Antibody recognition of a bacterial DUF3107 protein

The target was a bacterial protein containing a DUF3107 domain. Its site lay largely on beta strands and a connecting loop, where an acidic stretch ran close to a proline flanked by basic side chains. The binder was an antibody Fv with a heavy chain (HC) and a light chain (LC). All structures were computed, and each effect came from comparing predicted interfaces, not from measurement.

Target sequence: MAKETEERERVVLGLKGGGGLPLKLSTADRTRLFDSLEKGDWIDLDDEDGPVRVNCSQVVYVRSESEEHRVGFGLG

Starting antibody: VH: EVKLVESGGGLVQPGGSLTLSCATSGFTFSDYSMYWVRQTPEKRLEWVAYIYDDGILTYYSDAVKGRFTISRDNAKNTLFLQMSRLKSEDTAVYYCARVRGGILEYWGQGTSVTVSS VL: DVVMTQTPLSLPVSLGDQASISCRSSQSFLSSSPSLYFHWYLQKPGQSPKLLIYKVSNRASGVPDRFSGSGSGTDFTLKISRVEAEDLGVYFCSQKPNRYETTFGGGTKLEIK

A model of the two together, with the target as the first chain:
């Protein structure tokens, strides 16, 4: 496809009751998510694979994932 | 370039089991979410299962939940669908499809599953 | 939750005519950008479905410019300005109400009268 790719960051939402919800979000949606977490509201996000609606009152943590250096895996 | 090849279909009796495979090549498999989608004899398209690129997050249509298991082996570039307690309603051509940006860009040729007494 | 209603179910045309296919979603759409998740697929006889139009109006690679998509909200349209024999097949609309579901319309068979 010839269209420009929007930069997205991988985050994981920790949910009440256990488990994590991985998302790939735009910077704008990541900002909106953090604001919504303060309020405990429902939020509509556009994940890479489609829309997702999150009840932020059920989120207990958010973790960013960073790239790993593949050369560092054991023998490098 | 991008290639998806389903296999493992066949004729089974109701209550039986099958495992479908989708061999992939021509792209970095571990970067993509994947679907199984089926086409019924009436030619309707129905999503069956979705799996995230890490192989952990999975979802199923209500029609198959509890009976089918989607999985992937990223080291072998292979997607799987384990089907159990098969019903006549599961008779379909099963496709694997690569997802990017919410779009099913590439579909395999399909593998046929017939569930018949 | 989303139901995609396609009309017509069968569309006989003469070669060179314009064809128009409609798709309506029942709306369980939760995106601020709903056009990102509406697509068209074409299944030619004996083949698997192939992407035709993505995100309402963008032609997939190799799709001729006689194909155009439009629409907004719950109502979407695919048009073929001059039907050719290679356009025969079944057209499916689709929508993603969430990140894991993909809902398809019932299909429209394009055929020559």
């Amino acid at each position: 496809m010839a269209k420009e790719t929007e930069e997205r960051e991988r985050v994981v939402l920790g949910l009440k009751g256990g488990g994590g919800l991985p998302l790939k979000l735009s910077t704008a949606d990541r900002t909106r998510l953090f604001d919504s977490l303060e309020k405990g509201d429902w939020i509509d996000l556009d994940d890479e694979d489609g829309p997702v609606r999150v009840n932020c009152s059920q989120v207990v943590y958010v973790r960013s994932e960073s790239e790993e250096h593949r050369v560092g895996f054991g023998l490098g | 370039e991008v290639k998806l090849v389903e296999s493992g279909g066949g004729l089974v009796q109701p209550g039986g089991s099958l495992t479908l495979s989708c061999a992939t090549s021509g792209f970095t498999f571990s970067d993509y979410s994947m679907y199984w989608v089926r086409q019924t004899p009436e030619k309707r398209l129905e999503w069956v299962a979705y799996i995230y690129d890490d192989g952990i997050l999975t979802y199923y249509s209500d029609a198959v939940k509890g009976r089918f298991t989607i999985s992937r082996d990223n080291a072998k570039n292979t997607l799987f669908l384990q089907m159990s307690r098969l019903k006549s309603e599961d008779t379909a051509v099963y496709y694997c499809a690569r997802v990017r940006g919410g779009i099913l860009e590439y579909w395999g040729q399909g593998t046929s599953v017939t569930v018949s007494s | 939750d989303v139901v995609m209603t396609q009309t017509p179910l069968s569309l006989p045309v003469s070669l060179g005519d314009q064809a128009s296919i409609s798709c309506r979603s029942s709306q369980s759409f939760l995106s601020s950008s709903p056009s990102l998740y509406f697509h068209w697929y074409l299944q030619k006889p004996g083949q698997s479905p192939k992407l035709l139009i993505y995100k309402v109006s963008n032609r997939a690679s190799g799709v001729p410019d006689r194909f155009s998509g439009s629409g907004s909200g719950t109502d979407f349209t695919l048009k073929i300005s001059r039907v050719e024999a290679e356009d025969l097949g079944v057209y499916f609309c689709s929508q993603k109400p969430n990140r894991y579901e993909t809902t398809f319309g019932g299909g429209t068979k394009l055929e020559i009268k």

Residues marked HC or LC belong to the antibody and all others to the target. Numbering is sequential along each chain and follows no antibody scheme.

In the starting complex, HC Ser33 and HC Tyr50 hydrogen-bonded to Asp49, and HC Gly102 paired its backbone with that of Glu48. LC Tyr37 hydrogen-bonded to Asp46, and LC Arg99 lay along the same acidic stretch, while the second HC loop covered Pro22. This antibody was the first template, meaning the best design so far, from which each new design was made and against which it was judged.

The first design was HC Y52I+D53E. HC Tyr52 had rested on Pro22 and Lys24, and HC Asp53 had formed salt bridges with Arg10 and Lys24. The pair was expected to hurt. No reliable binding pose emerged, so new contacts could not be assigned. Glutamate preserved the charge, which suggested that ring shape or side-chain length mattered.

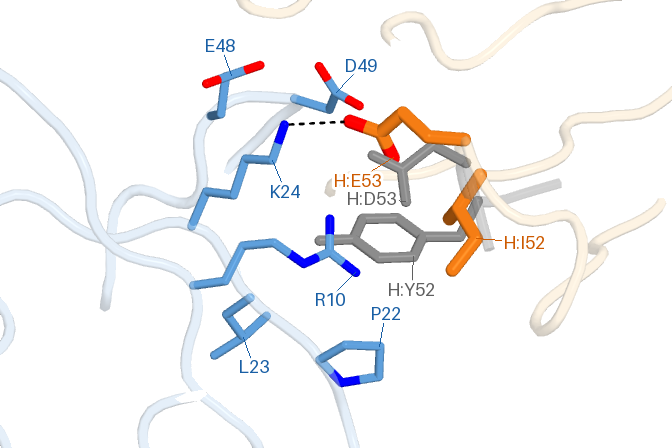
HC Y52I+D53E near target Arg10, Pro22 and Lys24, with old side chains gray, new ones orange and target residues blue. Only one of the repeated predictions is pictured each time, with dashes for its possible hydrogen bonds; the text follows the consensus of the predictions, so the two can differ.

HC Y52S+L57I altered the tyrosine over Pro22 and Lys24 together with a leucine that also touched Pro22. This design was predicted to bind worse, and its pose was again uncertain. A small serine and a beta-branched isoleucine may have covered the proline poorly.

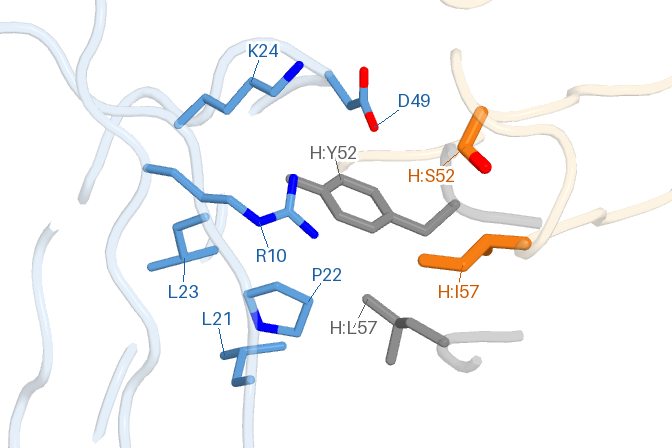
HC Y52S+L57I beside target Pro22 and Lys24.

In LC R99I+E101W, the old glutamate had no stable contact. The arginine, however, had formed a salt bridge with Asp47, hydrogen-bonded to the backbones of Pro22 and Pro51, and leaned on Asp49 and Gly50. Weaker binding was predicted. The pose shifted, with isoleucine lying against Asp47, Asp49, Gly50 and Val52 and tryptophan finding no partner. Packing apparently did not make up for the lost polar bonds.

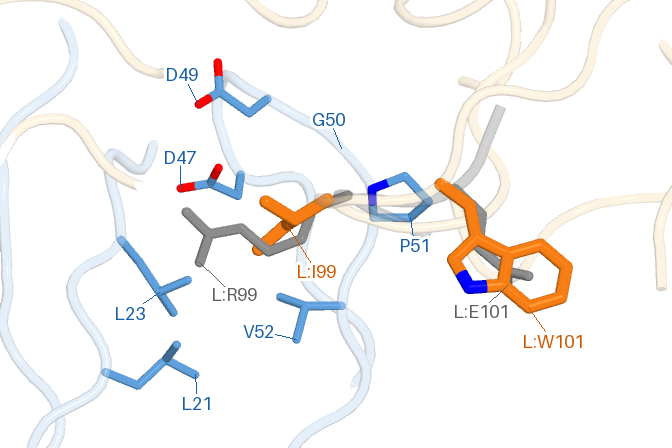
LC R99I+E101W with target Asp47, Asp49, Gly50, Pro51 and Val52.

HC I56R and LC T102S together replaced residues that had made no lasting contact with the target. The design was predicted to bind more tightly and became the template. HC Arg56 lay on Pro22 and formed a salt bridge with Glu65, although it also approached Arg63, and HC Asp53 gained a salt bridge with Arg70. LC Ser102 stayed out of contact, so the long, charged arginine was the likelier cause, though it was not tested alone.

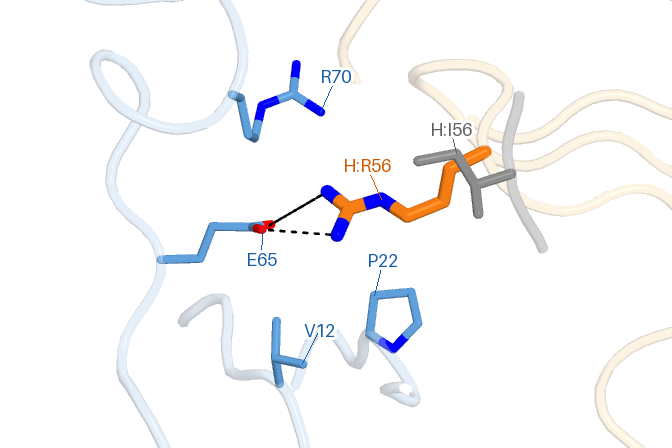
HC I56R near target Pro22, Glu65 and Arg70.

LC R99Q changed the arginine, now paired with both Asp47 and Asp49, to a neutral amide. Predicted binding was about the same, and the template was kept. Glutamine hydrogen-bonded to Asp47, retained the backbone bond to Pro51 and packed along the loop. A long hydrogen-bond donor therefore seemed able to stand in for the positive charge.

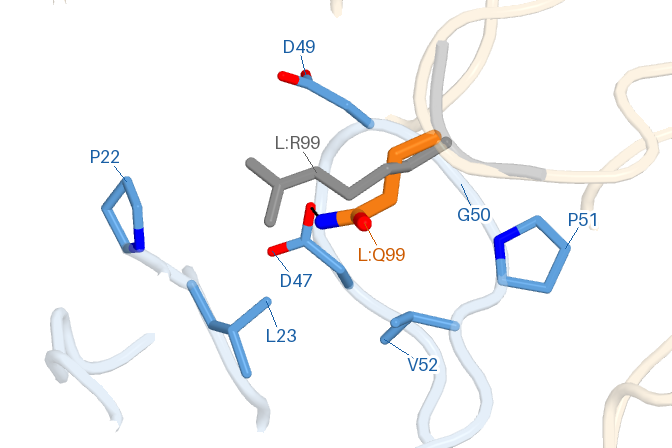
LC R99Q among target Asp47, Asp49, Gly50, Pro51 and Val52.

LC S33F put an aromatic ring where serine had made no regular contact. The replacement was expected to help and was carried forward. Phenylalanine only grazed Arg32 and Asp44, but neighboring LC Ser32 gained a hydrogen bond to Asp44, while a salt bridge from LC Lys55 to Glu4 was among the contacts lost. The ring may have acted indirectly, by positioning its own loop.

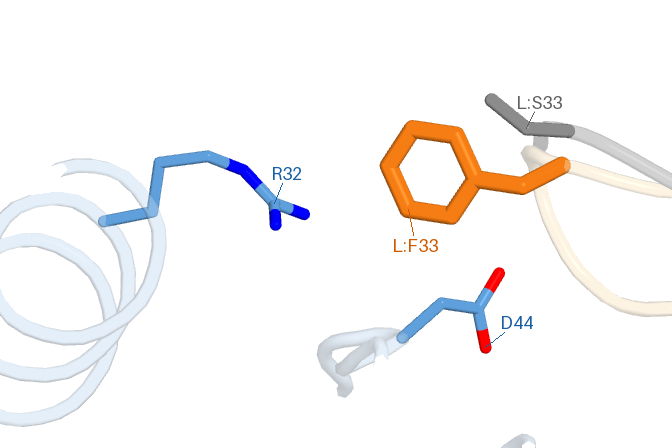
LC S33F near target Arg32 and Asp44.

HC Y32S+V99L replaced a tyrosine with no steady partner and a valine that touched Asp49. Better binding was predicted, making this the new template. HC Leu99 still lay against Asp49, HC Ser32 made no contact, and HC Asp31 gained a salt bridge with Arg10. Leucine may have fitted more closely, or removing the ring may have let the adjacent aspartate turn toward Arg10.

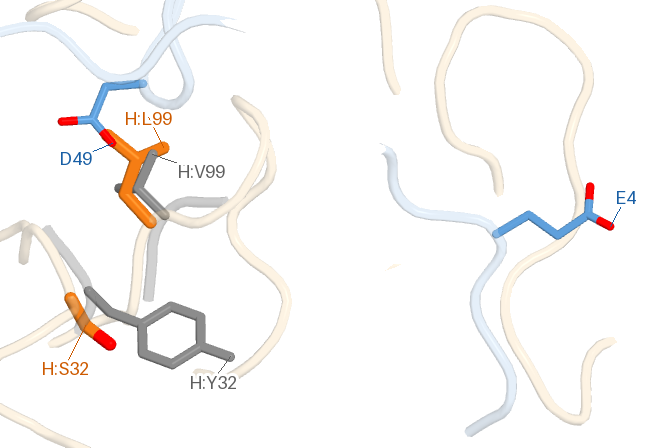
HC Y32S+V99L with target Glu4 and Asp49.

The next design combined HC L99E with LC F33Y, at positions that packed against Asp49 and Asp44, respectively. It was predicted to bind much more weakly. HC Glu99 placed a negative charge beside Asp49. LC Tyr33 hydrogen-bonded to Asp29 and Arg32 and touched Asp46, while LC Ser32 lost its hold on Asp44. Repulsion was a likely cause, though the rearranged LC loop could have contributed.

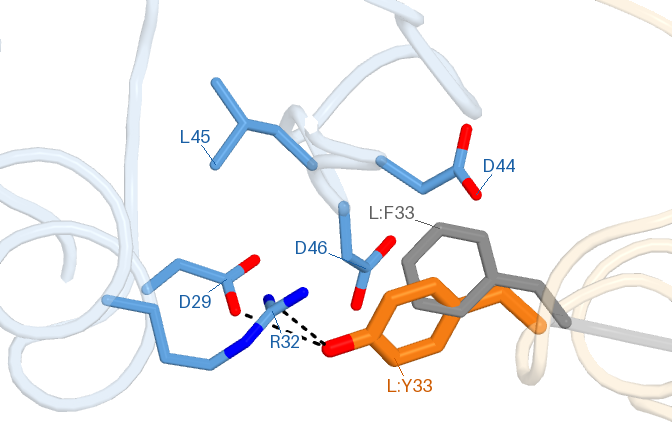
LC F33Y with target Asp29, Arg32, Asp44 and Asp46.

HC L99E+R100D changed the leucine against Asp49 along with an arginine that only brushed Lys3 and Glu48. This combination was expected to hurt greatly. HC Asp100 found a salt bridge with Lys3, but HC Glu99 again sat beside Asp49. Both designs with this glutamate had fared very poorly, suggesting that the acidic loop resisted added negative charge.

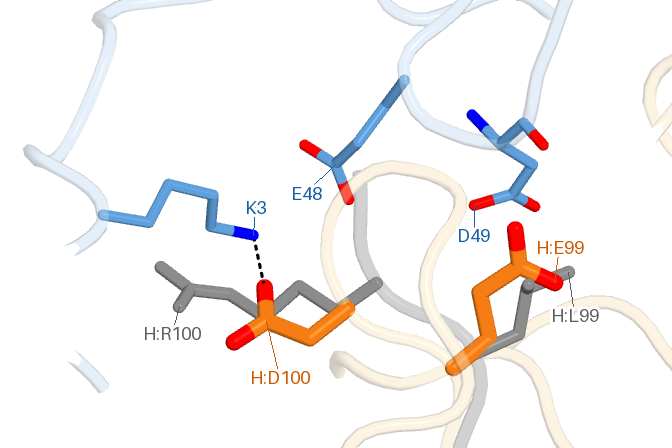
HC L99E+R100D near target Lys3, Glu48 and Asp49.

LC S32A+R99I removed the hydroxyl bonded to Asp44 and the charged group paired with Asp47. The prediction was for worse binding. Alanine still touched Asp44, and isoleucine kept the Pro51 backbone bond while packing on Asp47, Gly50 and Val52. Neither side chain could donate a hydrogen bond, which probably left the carboxylates covered without compensation.

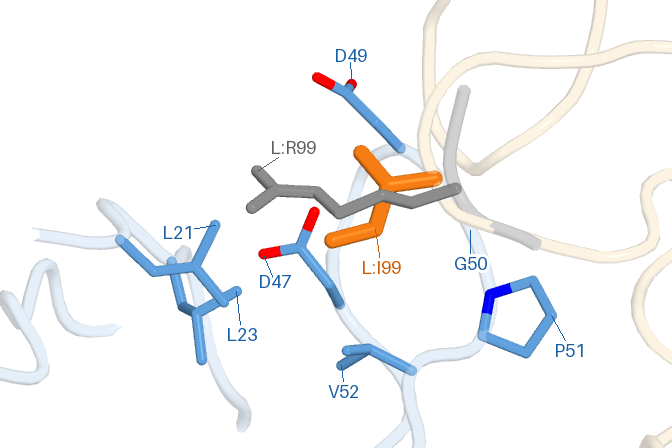
LC R99I against target Asp47, Gly50, Pro51 and Val52.

In LC K96M+R99M, methionines replaced a lysine at the fringe of Asp49, Gly50 and Pro51 and the arginine bound to Asp47. The design was predicted to bind more weakly. LC Met96 settled on Pro51, and LC Met99 packed broadly, from Leu23 to Val52. Unlike glutamine, methionine offered Asp47 no hydrogen bond, and the loss of both positive charges may have added to the cost.

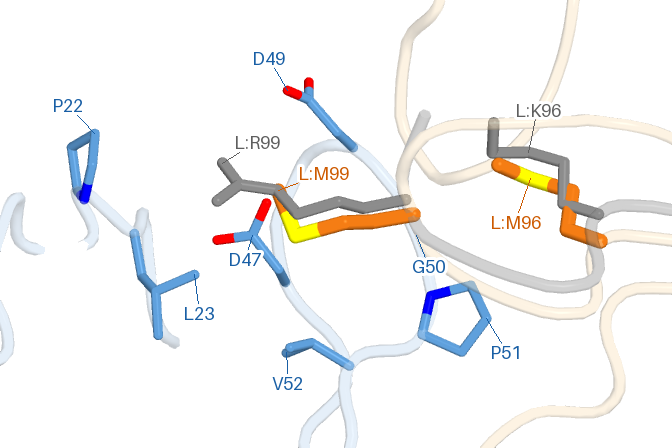
LC K96M+R99M with target Leu23, Asp47, Asp49, Pro51 and Val52.

HC Y52N+R100I exchanged the ring on Pro22 and Lys24 and the arginine loosely near Lys3 and Glu48. These replacements were expected to hurt. Asparagine scarcely reached Pro22, isoleucine had no steady contact, and the LC lost packing on Asp44 and Asp46. The small amide was probably a poor substitute for a broad aromatic face.

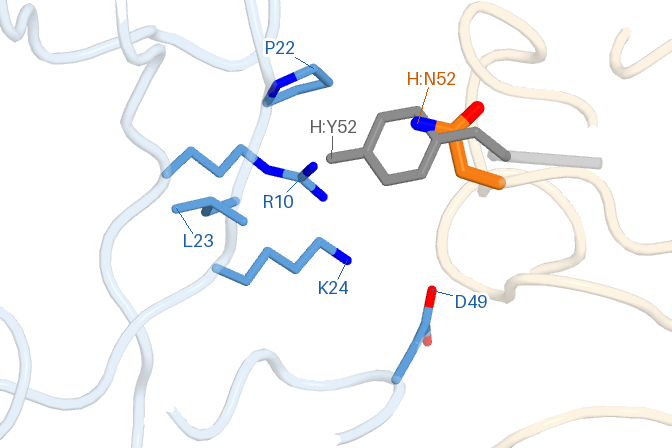
HC Y52N near target Pro22 and Lys24.

HC R56L was then paired with LC F33L. The arginine had spanned Pro22 and Glu65, and the phenylalanine had rested on Asp44. Binding was predicted to be worse. HC Leu56, like the original isoleucine, did not engage the target. LC Leu33 touched Asp44, Leu45 and Pro51, but its neighbors lost packing. The result was consistent with a useful Glu65 salt bridge, without isolating it.

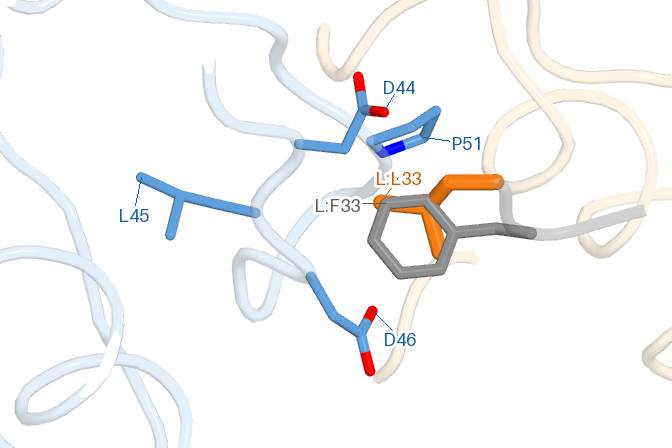
LC F33L with target Asp44, Leu45 and Pro51.

HC D54T with LC S32Q replaced an aspartate lying on Arg70, close to the like charge of Glu65, and the serine bonded to Asp44. The design was predicted to bind more weakly. Threonine barely reached Arg10, glutamine only skimmed Asp44 and Arg53, and HC Asp53 lost its salt bridge with Arg70. Any relief of repulsion was apparently outweighed by the lost contacts.

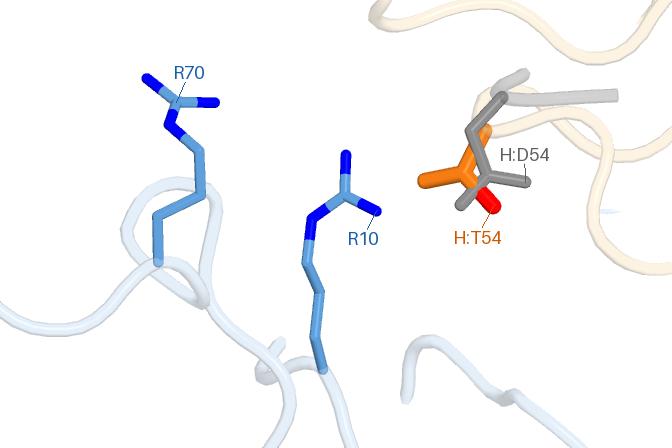
HC D54T near target Arg10 and Arg70.

LC K96F, made alone, replaced the lysine that lightly touched Asp49, Gly50 and Pro51. It was expected to hurt severely. Phenylalanine hardly met Pro51, the HC Gly102 backbone bond moved from Glu48 to Asp49, and HC Tyr52 lost contact with Lys24. The lysine's sparse contacts did not explain so large an effect. Its charge may have complemented the acidic loop, as the methionine design also hinted, and the ring may have disturbed the fit.

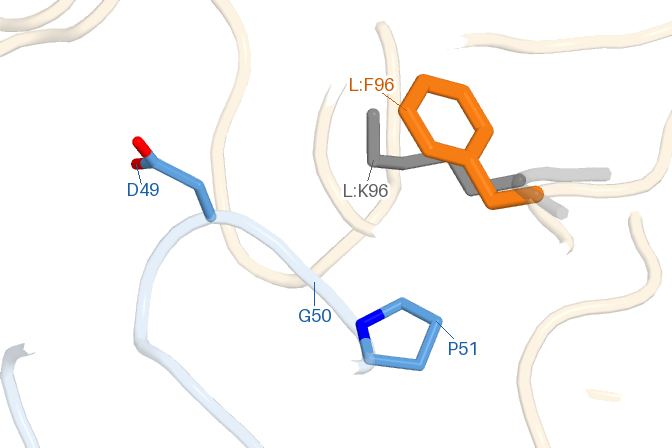
LC K96F near target Asp49, Gly50 and Pro51.

HC Y52R was another single replacement, this time of the tyrosine on Pro22 and Lys24. Far weaker binding was predicted. Arginine still touched Pro22 but brought its charge close to Arg10, while HC Asp53 lost Arg70 and HC Arg56 left Pro22. Repulsion probably compounded the loss of the ring, which had been absent from the other weakened variants at this position too.

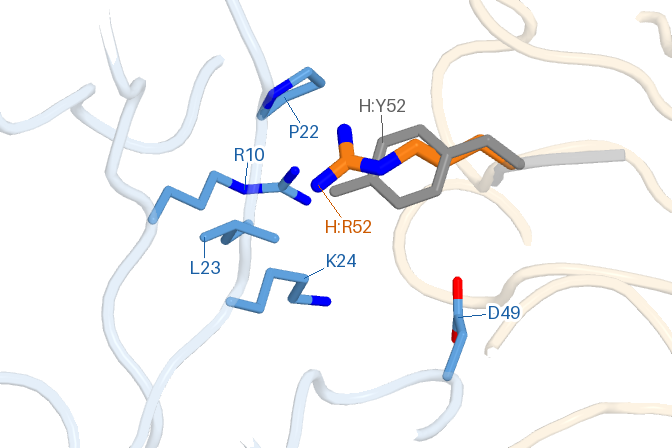
HC Y52R with target Arg10, Pro22 and Lys24.

HC Y50F+L99A trimmed side chains that both packed on Asp49, the tyrosine also hydrogen-bonding to it. The design was predicted to bind worse. Phenylalanine kept the packing without the hydrogen bond, alanine fell out of contact, and HC Gly101 lost its backbone bond to Glu48. Asp49 seemed to need both a polar partner and close enclosure, though their contributions could not be separated.

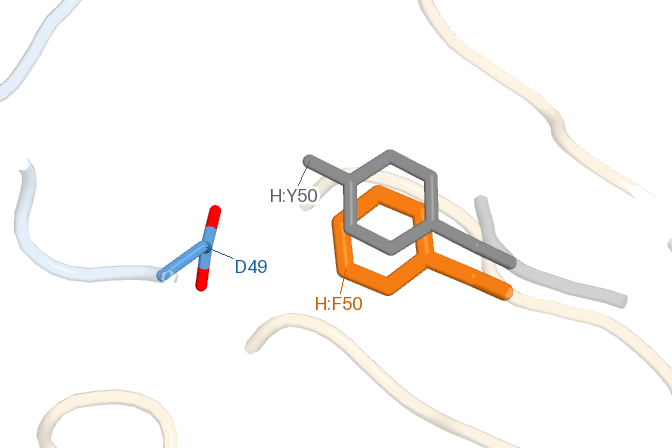
HC Y50F beside target Asp49.

HC Y52F+D53N made conservative changes to the tyrosine on Pro22 and Lys24 and the aspartate that now bridged Arg10, Lys24 and Arg70. Much worse binding was predicted. Phenylalanine retained only Pro22, asparagine barely met Arg10, and HC Asp31 lost its bonds to Arg10 and Lys24. Neutralizing the center of the salt-bridge network was the likely cause, although the missing hydroxyl may also have mattered.

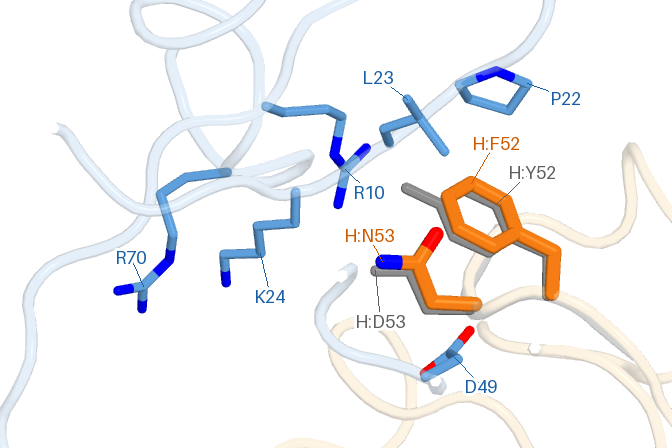
HC Y52F+D53N with target Arg10, Pro22, Lys24 and Arg70.

The best design overall carried HC Y32S+I56R+V99L and LC S33F+T102S. It was predicted to bind far better than the starting antibody, with a confidently modelled interface.

Best antibody: VH: EVKLVESGGGLVQPGGSLTLSCATSGFTFSDSSMYWVRQTPEKRLEWVAYIYDDGRLTYYSDAVKGRFTISRDNAKNTLFLQMSRLKSEDTAVYYCARLRGGILEYWGQGTSVTVSS VL: DVVMTQTPLSLPVSLGDQASISCRSSQSFLSSFPSLYFHWYLQKPGQSPKLLIYKVSNRASGVPDRFSGSGSGTDFTLKISRVEAEDLGVYFCSQKPNRYESTFGGGTKLEIK

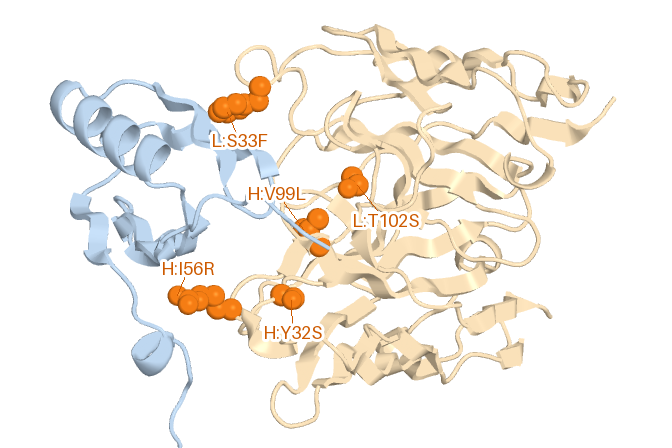
The final complex, with the target pale blue, the antibody pale orange and side chains that differ from the start shown as orange spheres.

Taken together, the predictions favored a binder that matched oppositely charged regions of the target. On the basic side, they favored aspartate at HC 53 facing Arg10, Lys24 and Arg70, flanked by aspartates at HC 31 and HC 54. Pro22 was best covered by tyrosine at HC 52 and leucine at HC 57, with arginine at HC 56 reaching on to Glu65.

Along the acidic stretch, they favored hydrogen-bond donors: LC Ser32 for Asp44, LC Tyr37 for Asp46, arginine or glutamine at LC 99 for Asp47, and HC Ser33 and HC Tyr50 for Asp49. HC Gly101 and HC Gly102 held the Glu48 backbone, while leucine at HC 99, phenylalanine at LC 33 and lysine at LC 96 completed the preferred fit. The predictions argued against negative charge beside Asp49, positive charge at HC 52 near Arg10, a ring at LC 96, and trading the polar partners of the target's aspartates for purely hydrophobic packing. Many of these preferences rested on paired replacements, and all remained untested by experiment.